# A minibinder against a DUF2750 protein

The starting design is an 87-residue minibinder that lays several helices and a short strand against its target, a DUF2750 domain-containing protein from Alteromonadaceae.

Target: MATAIPTDVETLIENIRIEQFWWDGVQIKIPFHCVYACIPNPVADEWKLINGVKVPLIRVDKYLIPLWDPFHQNMSEMPKLAVVISHHKGNQFGLFAYPADHIDEHIMLSYDEWFETQSSFQ

Starting design: LPLFLLLVLAYLKKNSEQEILDGGEDIGQEQSRRYQSGELKREADALRAEWKSKPKAERKAFARRKFIEAMESGDMASFGFRFERRR

The two are predicted to dock like this:
Amino acid sequence: MATAIPTDVETLIENIRIEQFWWDGVQIKIPFHCVYACIPNPVADEWKLINGVKVPLIRVDKYLIPLWDPFHQNMSEMPKLAVVISHHKGNQFGLFAYPADHIDEHIMLSYDEWFETQSSFQ
Amino acid sequence: LPLFLLLVLAYLKKNSEQEILDGGEDIGQEQSRRYQSGELKREADALRAEWKSKPKAERKAFARRKFIEAMESGDMASFGFRFERRR
Repeated sequence: MATAIPTDVETLIENIRIEQFWWDGVQIKIPFHCVYACIPNPVADEWKLINGVKVPLIRVDKYLIPLWDPFHQNMSEMPKLAVVISHHKGNQFGLFAYPADHIDEHIMLSYDEWFETQSSFQ
Repeated sequence: LPLFLLLVLAYLKKNSEQEILDGGEDIGQEQSRRYQSGELKREADALRAEWKSKPKAERKAFARRKFIEAMESGDMASFGFRFERRR
């Protein structure tokens, strides 16, 4: 019997793998689906001044991508890790990276559990 | 003919790499702006409140739909990213 909606697809997406890492005293949690790569000891191929902030550009595969401080601060030195994120908005696709001091073990959350979590911005 | 094709392929490859760099700069810059302004928190709080307003039996389906919509639309920051400052 054929179904209108693939049941196995629905089963496979019942939980979200969440990657967790730390930068500058802040824990960052993102879905694994957004993680393109994790690069230890990233090296800046060049530096670019974007809106008054010095942003290192790192080479990942064939791409040159920005390593963004999510708190919009100048990076005086390279971090121990770069977490490369694939992301798009509308028709614009991009790769960028967040810096990290270390990466924690991932966690598995249901969609309900993920919605219970909140960002702390205090 | 082969030279022409090689030039077209080189041009397309170069544009793809530039597009990815430009996208990363724009998206990364916008995410930082939204974080610093508190916009991400307000959007996440609003989405969570909408989720809470659903009957309990409907919440899982709602959450899954919103997650998939965010992944396909690309705007995961308010839904898919969490930032927790350690005290």

Binder helix 2 runs past target Trp68, His87 and Phe96, while helices 3 and 4 meet target Tyr111 and Phe115. Near the binder's C-terminus, a loop leads into a strand that pairs with target Gln27 and Lys29. All structures and binding effects here are computed, not measured in a laboratory.

Each mutant is compared with its parent, the best design so far. Residues belong to the binder unless marked as the target's.

## Helix 2 and the C-terminal loop and strand

In which direction does Leu21Ile + Ile27Val + Phe81Leu push binding?

Prediction: Downward. In the parent, Leu21 rests on target Leu57 and Ile65, Ile27 on target His87 and Phe96, and Phe81 among target Ile30, Pro31, Cys34, Ile85 and Tyr98. Smaller or reshaped side chains may fill these sites less well, but the mutant has no reliable pose to check.

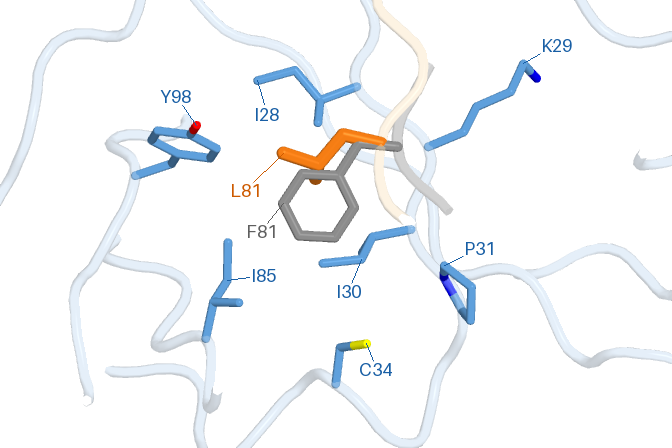
Phe81Leu near target Ile30, Pro31 and Tyr98, with the old side chain gray, the new one orange and target residues blue. Here and below, any dashes link polar atoms that lie close in one sampled model; only those that persist from model to model count as bonds in the text.

Does Glu17Gln + Gln36Met + Arg82Glu affect binding?

Prediction: It seems to, and binding weakens. The mutant cannot be placed confidently. Methionine cannot reproduce Gln36's hydrogen bond to the backbone of target Phe71, nor glutamate Arg82's bonds to the backbone of target Trp114 and Thr117. Either loss could matter, whereas Glu17 only grazes target Lys62.

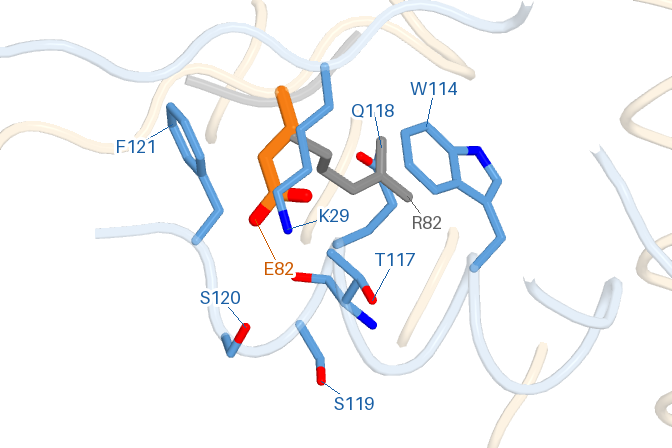
Arg82Glu near target Lys29, Trp114 and Thr117.

Does Glu17Asp + Asp22Tyr + Phe81Leu bind more poorly than the parent, as a colleague thinks?

Prediction: Yes, and its pose is uncertain. Glu17 and Asp22 hardly reach the target, so suspicion falls on losing the well-packed Phe81 ring, although Phe81Leu is not tested alone.

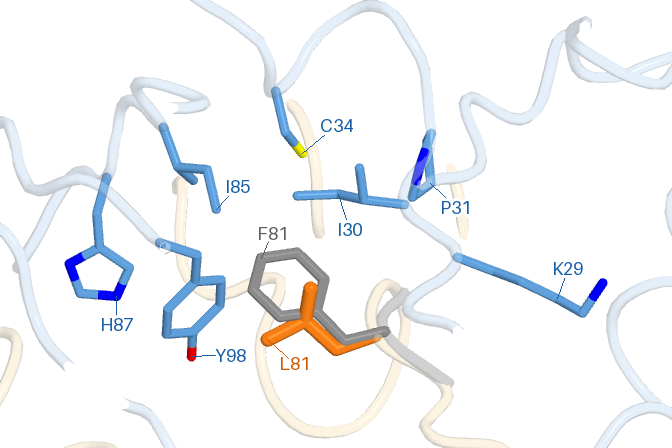
Phe81Leu near target Ile30, Cys34 and Ile85.

What is the binding consequence of Ile27Asn?

Prediction: None. Packing against target His87 and Phe96 gives way to a hydrogen bond with the backbone of target Phe93. The pose shifts: Glu43 gains a salt bridge to target Lys89, and Asp26 loses its hydrogen bond to target Gln92. Gains and losses may cancel, and the starting design remains the parent.

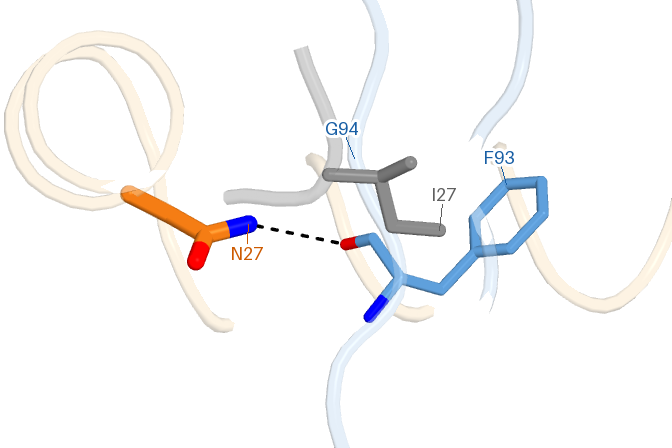
Ile27Asn near target Phe93 and Gly94, with the old binder laid onto the new pose.

Is Gln31Leu good or bad for binding?

Prediction: Good, by a large margin. On helix 2, Gln31 only brushes target His87 and Tyr98, whereas leucine packs against target Phe96. An aromatic face probably suits a hydrocarbon better than an amide that needs hydrogen-bond partners. Val8 and Leu12 also gain contacts with target Ser86 and Tyr63, though some contacts elsewhere lapse. This mutant becomes the parent.

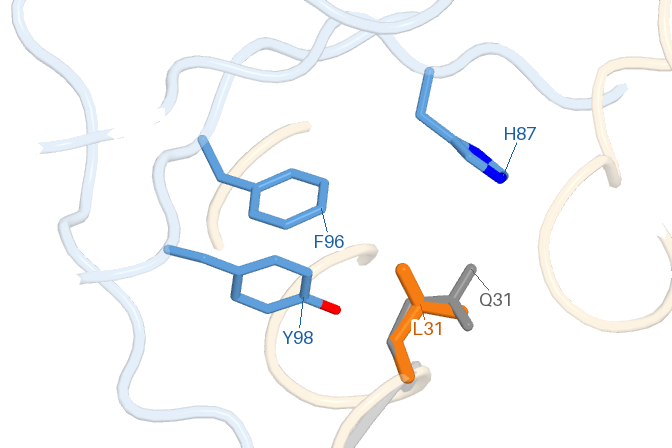
Gln31Leu near target His87, Phe96 and Tyr98.

## Helices 2 and 4

Which way does Ile27Arg + Arg64Phe + Arg85His move binding?

Prediction: Sharply downward. Arg27 still reaches target His87 and Phe96 but no longer Phe93, and it brings a charge to an aromatic patch. On helix 4, Phe64 keeps contact with target Tyr111 but forfeits salt bridges to target Glu10 and Glu14. His85, on the strand, settles against target Val26. The first two replacements look costlier, but their effects cannot be separated.

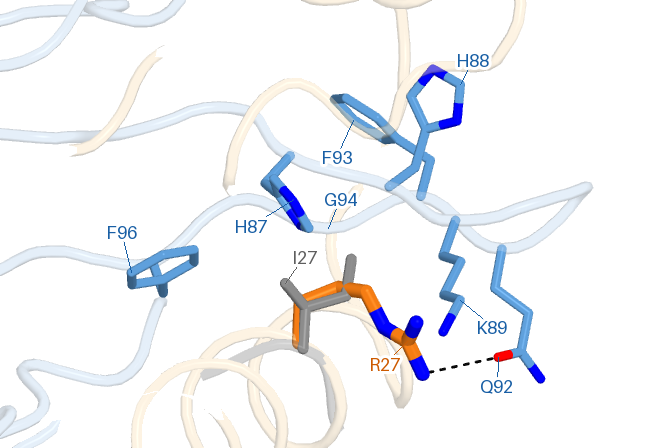
Ile27Arg near target His87, Gln92 and Phe96.

Does Ile27Glu change how well the binder holds the target?

Prediction: It seems to, and binding weakens greatly. Isoleucine touches target His87, Phe93 and Phe96, while glutamate keeps only the histidine. Phe4, Val8 and Tyr11 on helix 1 lose contacts too. Since neutral asparagine is tolerated in the starting design, the likely problem is partly burying a charge, more than polarity itself.

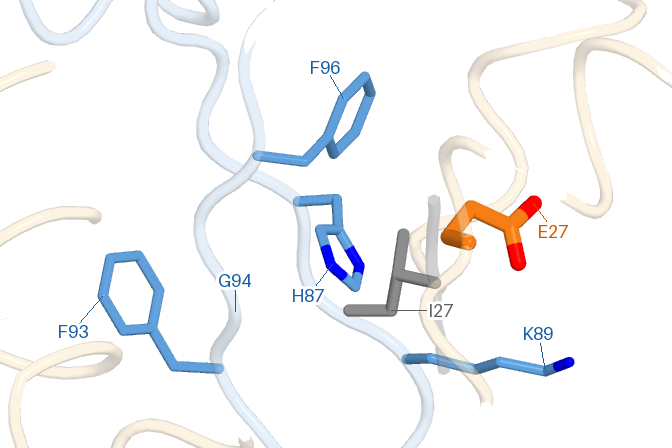
Ile27Glu near target His87, Phe93 and Phe96.

A colleague expects Met71Trp to bind more poorly than the parent. Is that so?

Prediction: No, binding is comparable. Met71 on helix 4 lies against target His33, and the larger tryptophan reaches target Ile5 and Pro6 instead. One contact surface apparently substitutes for another, and methionine stays.

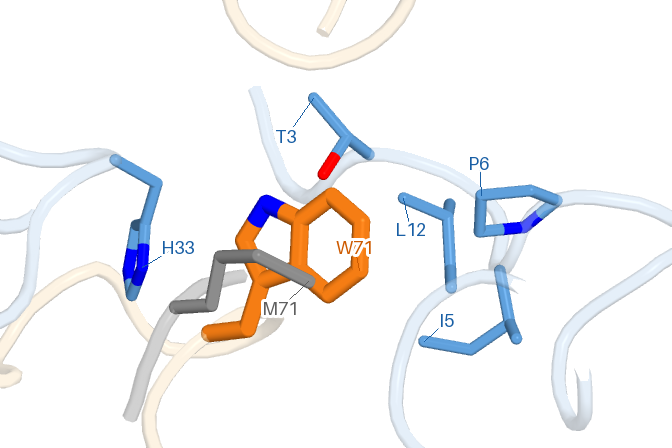
Met71Trp near target Ile5, Pro6 and His33.

## Helix 5 and its loop, with helices 2 and 3

What verdict describes the effect of Leu21Gly + Gly24Val + Gly80Lys on binding?

Prediction: Decline. The drop is large, and no dependable pose emerges. Glycine removes the side chain that meets target Leu57, Leu64 and Ile65, and tends to destabilize helices. Gly24 skims target Pro66 and Phe96, and Gly80 on helix 5 skims target Pro31 and Trp114, so larger residues might crowd either site.

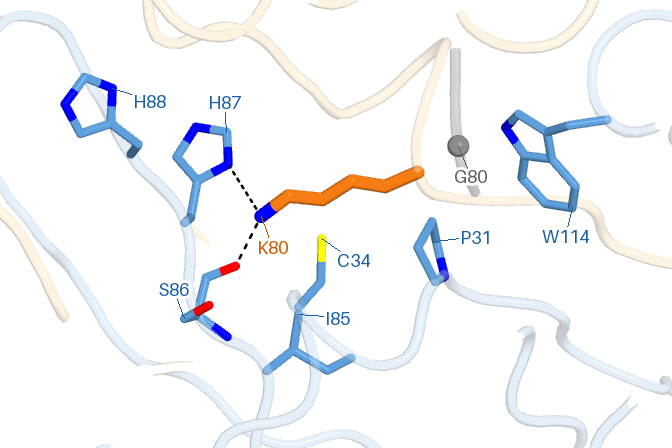
Gly80Lys near target Pro31, Cys34 and Trp114.

Good or bad for binding: Arg48Phe + Gly80Glu + Phe81Met?

Prediction: Bad. On helix 3, Phe48 still lies against target Phe115 and Gln118 but lacks arginine's hydrogen bond to the target backbone. Met81 keeps target Ile30 while losing target Pro31 and Cys34. Glu80 gains packing with target Pro31 and a hydrogen bond to target His33, which apparently fails to offset the losses.

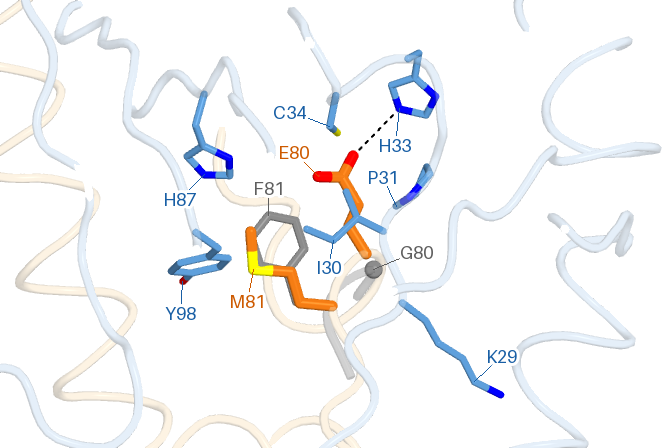
Gly80Glu + Phe81Met near target Ile30, Pro31, His33 and Cys34.

## The middle of helix 4

In which direction does Ile68Val push binding?

Prediction: Nowhere; it stays put. Valine is one carbon smaller but still touches target Ile13, as isoleucine does. Trp51 loses its hydrogen bond to target Asp112 at no evident cost.

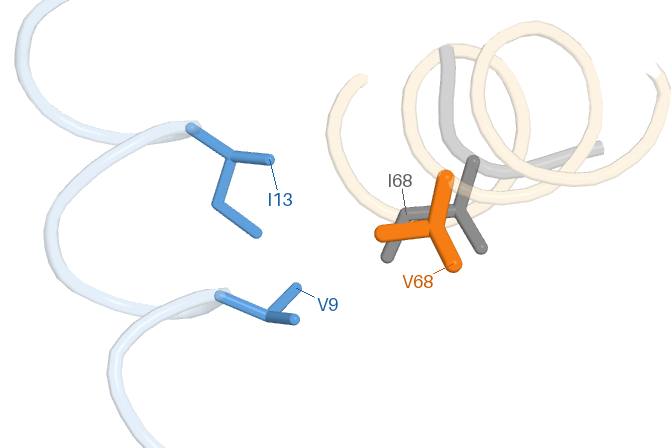
Ile68Val near target Val9 and Ile13.

Does Ile68Met affect binding?

Prediction: It doesn't appear to. The flexible methionine leaves target Ile13 and finds no lasting partner, which suggests that this contact contributes little. The parent keeps Ile68.

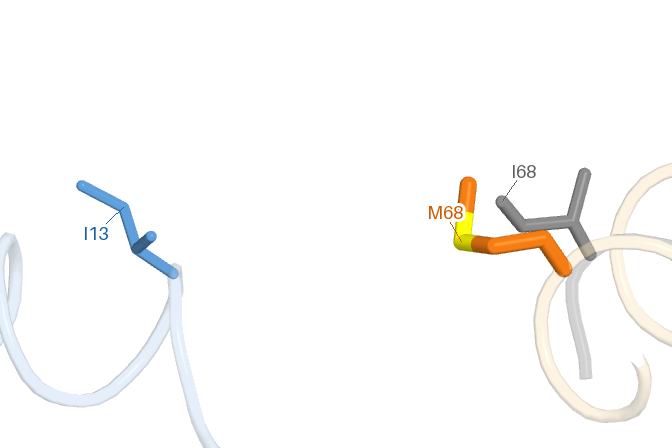
Ile68Met near target Ile13.

## Helix 2, helix 4 and the paired strand

Is a colleague correct that Gly28Ala binds more poorly than the parent?

Prediction: No, it binds more strongly. Gly28 on helix 2 scarcely reaches target Trp68 and Phe96, while alanine's methyl group packs against both rings. It probably fills a small gap, and alanine also favors a helix more than glycine does. This mutant becomes the parent.

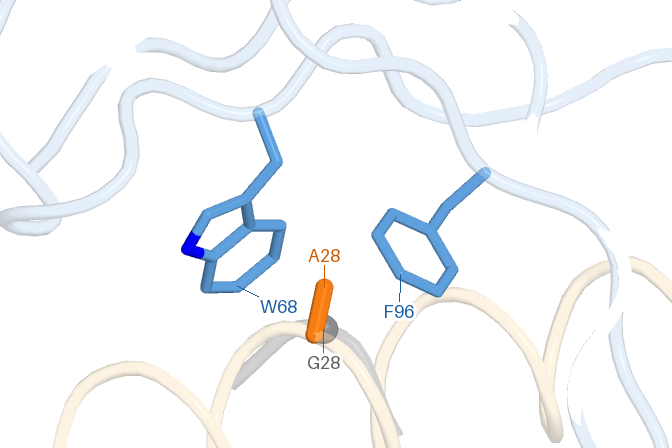
Gly28Ala near target Trp68 and Phe96.

What is the binding consequence of Ala28Trp + Ala63Thr + Arg82Trp?

Prediction: Decline. It is a steep one, with no trustworthy pose. Tryptophan may overfill the space by target Trp68 and Phe96, and branched threonine may fit poorly where Ala63 meets target Tyr111 and Phe115. Replacing Arg82 puts a rigid ring where a flexible chain lies against target Gln118 and Phe121. Any of the three could be responsible.

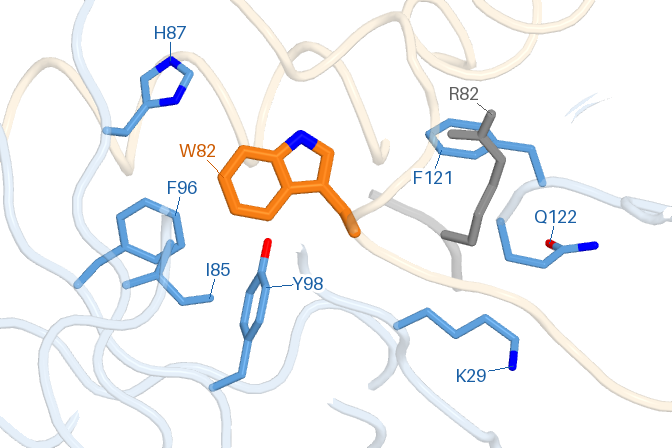
Arg82Trp near target Lys29, Tyr98 and Phe121.

Is Ile27Leu + Glu72Tyr + Glu84Leu good or bad for binding?

Prediction: Good. Leu27 keeps target His87, Gln92 and Phe93, though not Phe96. Tyr72 on helix 4 reaches target Ile5, whereas glutamate only grazes target His88. Leu84 preserves the backbone pairing with target Gln27 and trades a salt bridge to target Lys29 for packing against that lysine and target Phe121. Glu30 also gains a salt bridge to target Lys89. Added nonpolar contact may explain the gain, but no single replacement can be credited. All three pass into the parent.

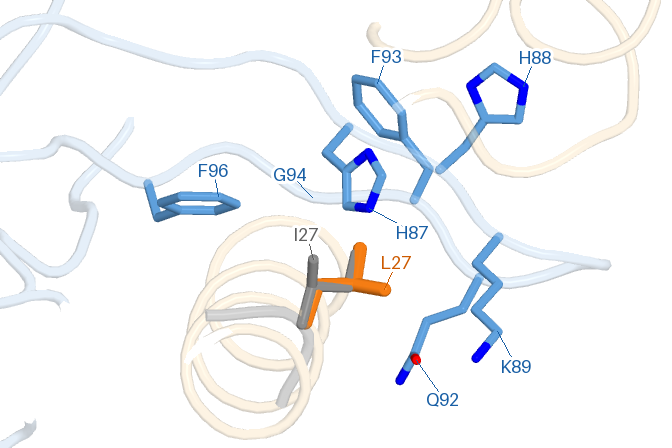
Ile27Leu near target His87, Gln92 and Phe93.

Which way does Ile68Val move binding in this parent?

Prediction: Neither way. Ile68 now rests on target Glu10, while valine only brushes target Ile13, and Lys60 gains a salt bridge to target Glu14. The position again seems permissive, and isoleucine stays.

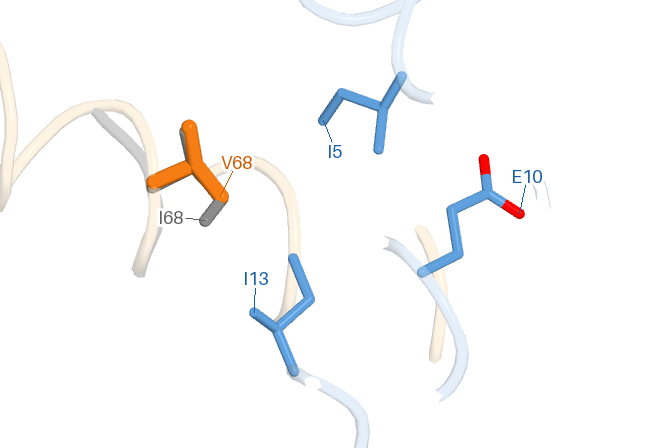
Ile68Val near target Ile5, Glu10 and Ile13.

Does Arg64Gln make a difference to binding?

Prediction: Apparently not. Glutamine keeps the contact with target Tyr111 and loses that with target Glu10. A new salt bridge from Lys60 to target Glu14 may compensate. Arginine is retained, although its charge seems dispensable in this parent.

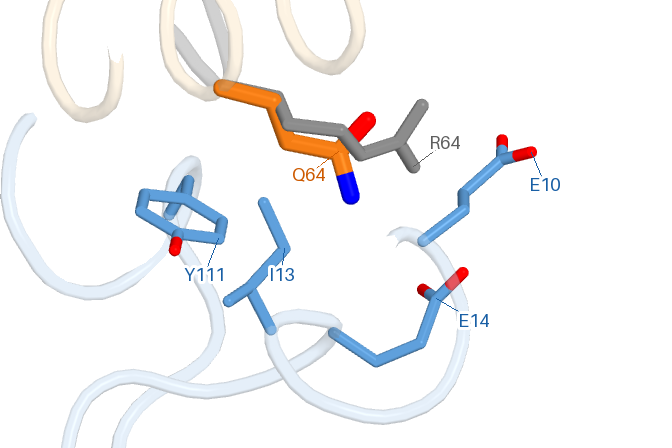
Arg64Gln near target Glu10, Glu14 and Tyr111.

Does Leu84Phe bind more poorly than the parent, as a colleague suspects?

Prediction: No, binding is comparable. Both residues pair with the backbone of target Gln27 and lie against target Lys29 and Phe121. The ring seems to add little to what leucine supplies, and the parent is unchanged.

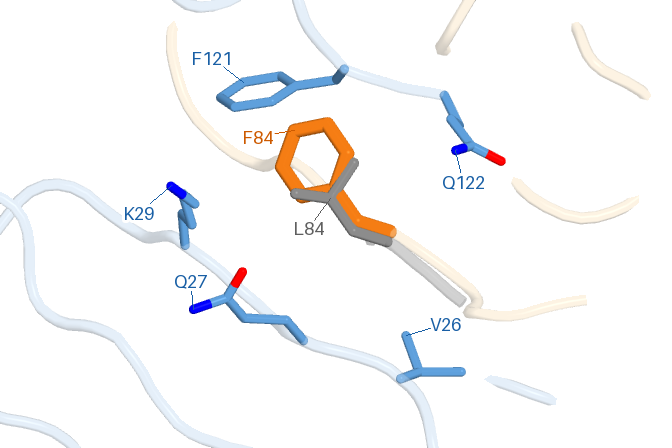
Leu84Phe near target Gln27, Lys29 and Phe121.

## The whole interface

The best design carries Ile27Leu + Gly28Ala + Gln31Leu + Glu72Tyr + Glu84Leu. Its interface is modelled with confidence, and it is predicted to bind far better than the starting design.

Final design: LPLFLLLVLAYLKKNSEQEILDGGEDLAQELSRRYQSGELKREADALRAEWKSKPKAERKAFARRKFIEAMYSGDMASFGFRFLRRR

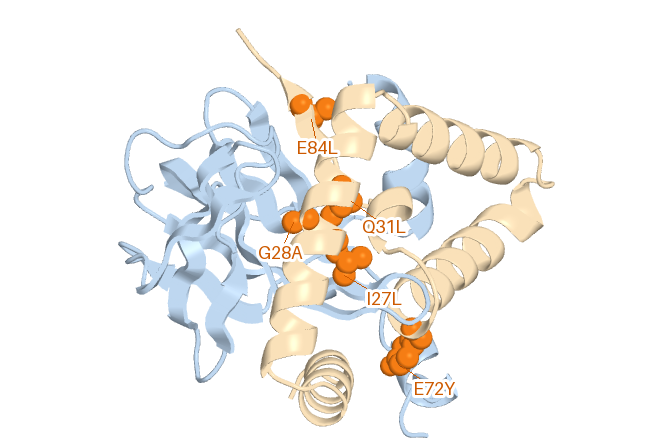
The final complex, with the target pale blue, the binder pale orange and side chains that differ from the start as orange spheres.

The predictions chiefly favor a close nonpolar fit between helix 2 and the aromatic surface of target Trp68, His87, Phe93 and Phe96. The clearest evidence is for leucine at binder position 31 and alanine at 28, each tested alone. Position 27 suits leucine or isoleucine, and tolerates asparagine in the starting design with a shifted pose.

Near the C-terminus, they favor keeping Phe81 against target Ile30, Pro31 and Cys34, and Arg82 in the paired strand, although that evidence comes only from combined replacements. Position 84 accepts leucine or phenylalanine. Helix 4 allows more freedom, tolerating glutamine at 64, valine or methionine at 68 and tryptophan at 71.

The predictions disfavor charge at position 27, most clearly glutamate. Less certainly, they argue against removing the Leu21 side chain or adding bulk at positions 24, 28 and 80, where glycine or alanine already lies close to the target.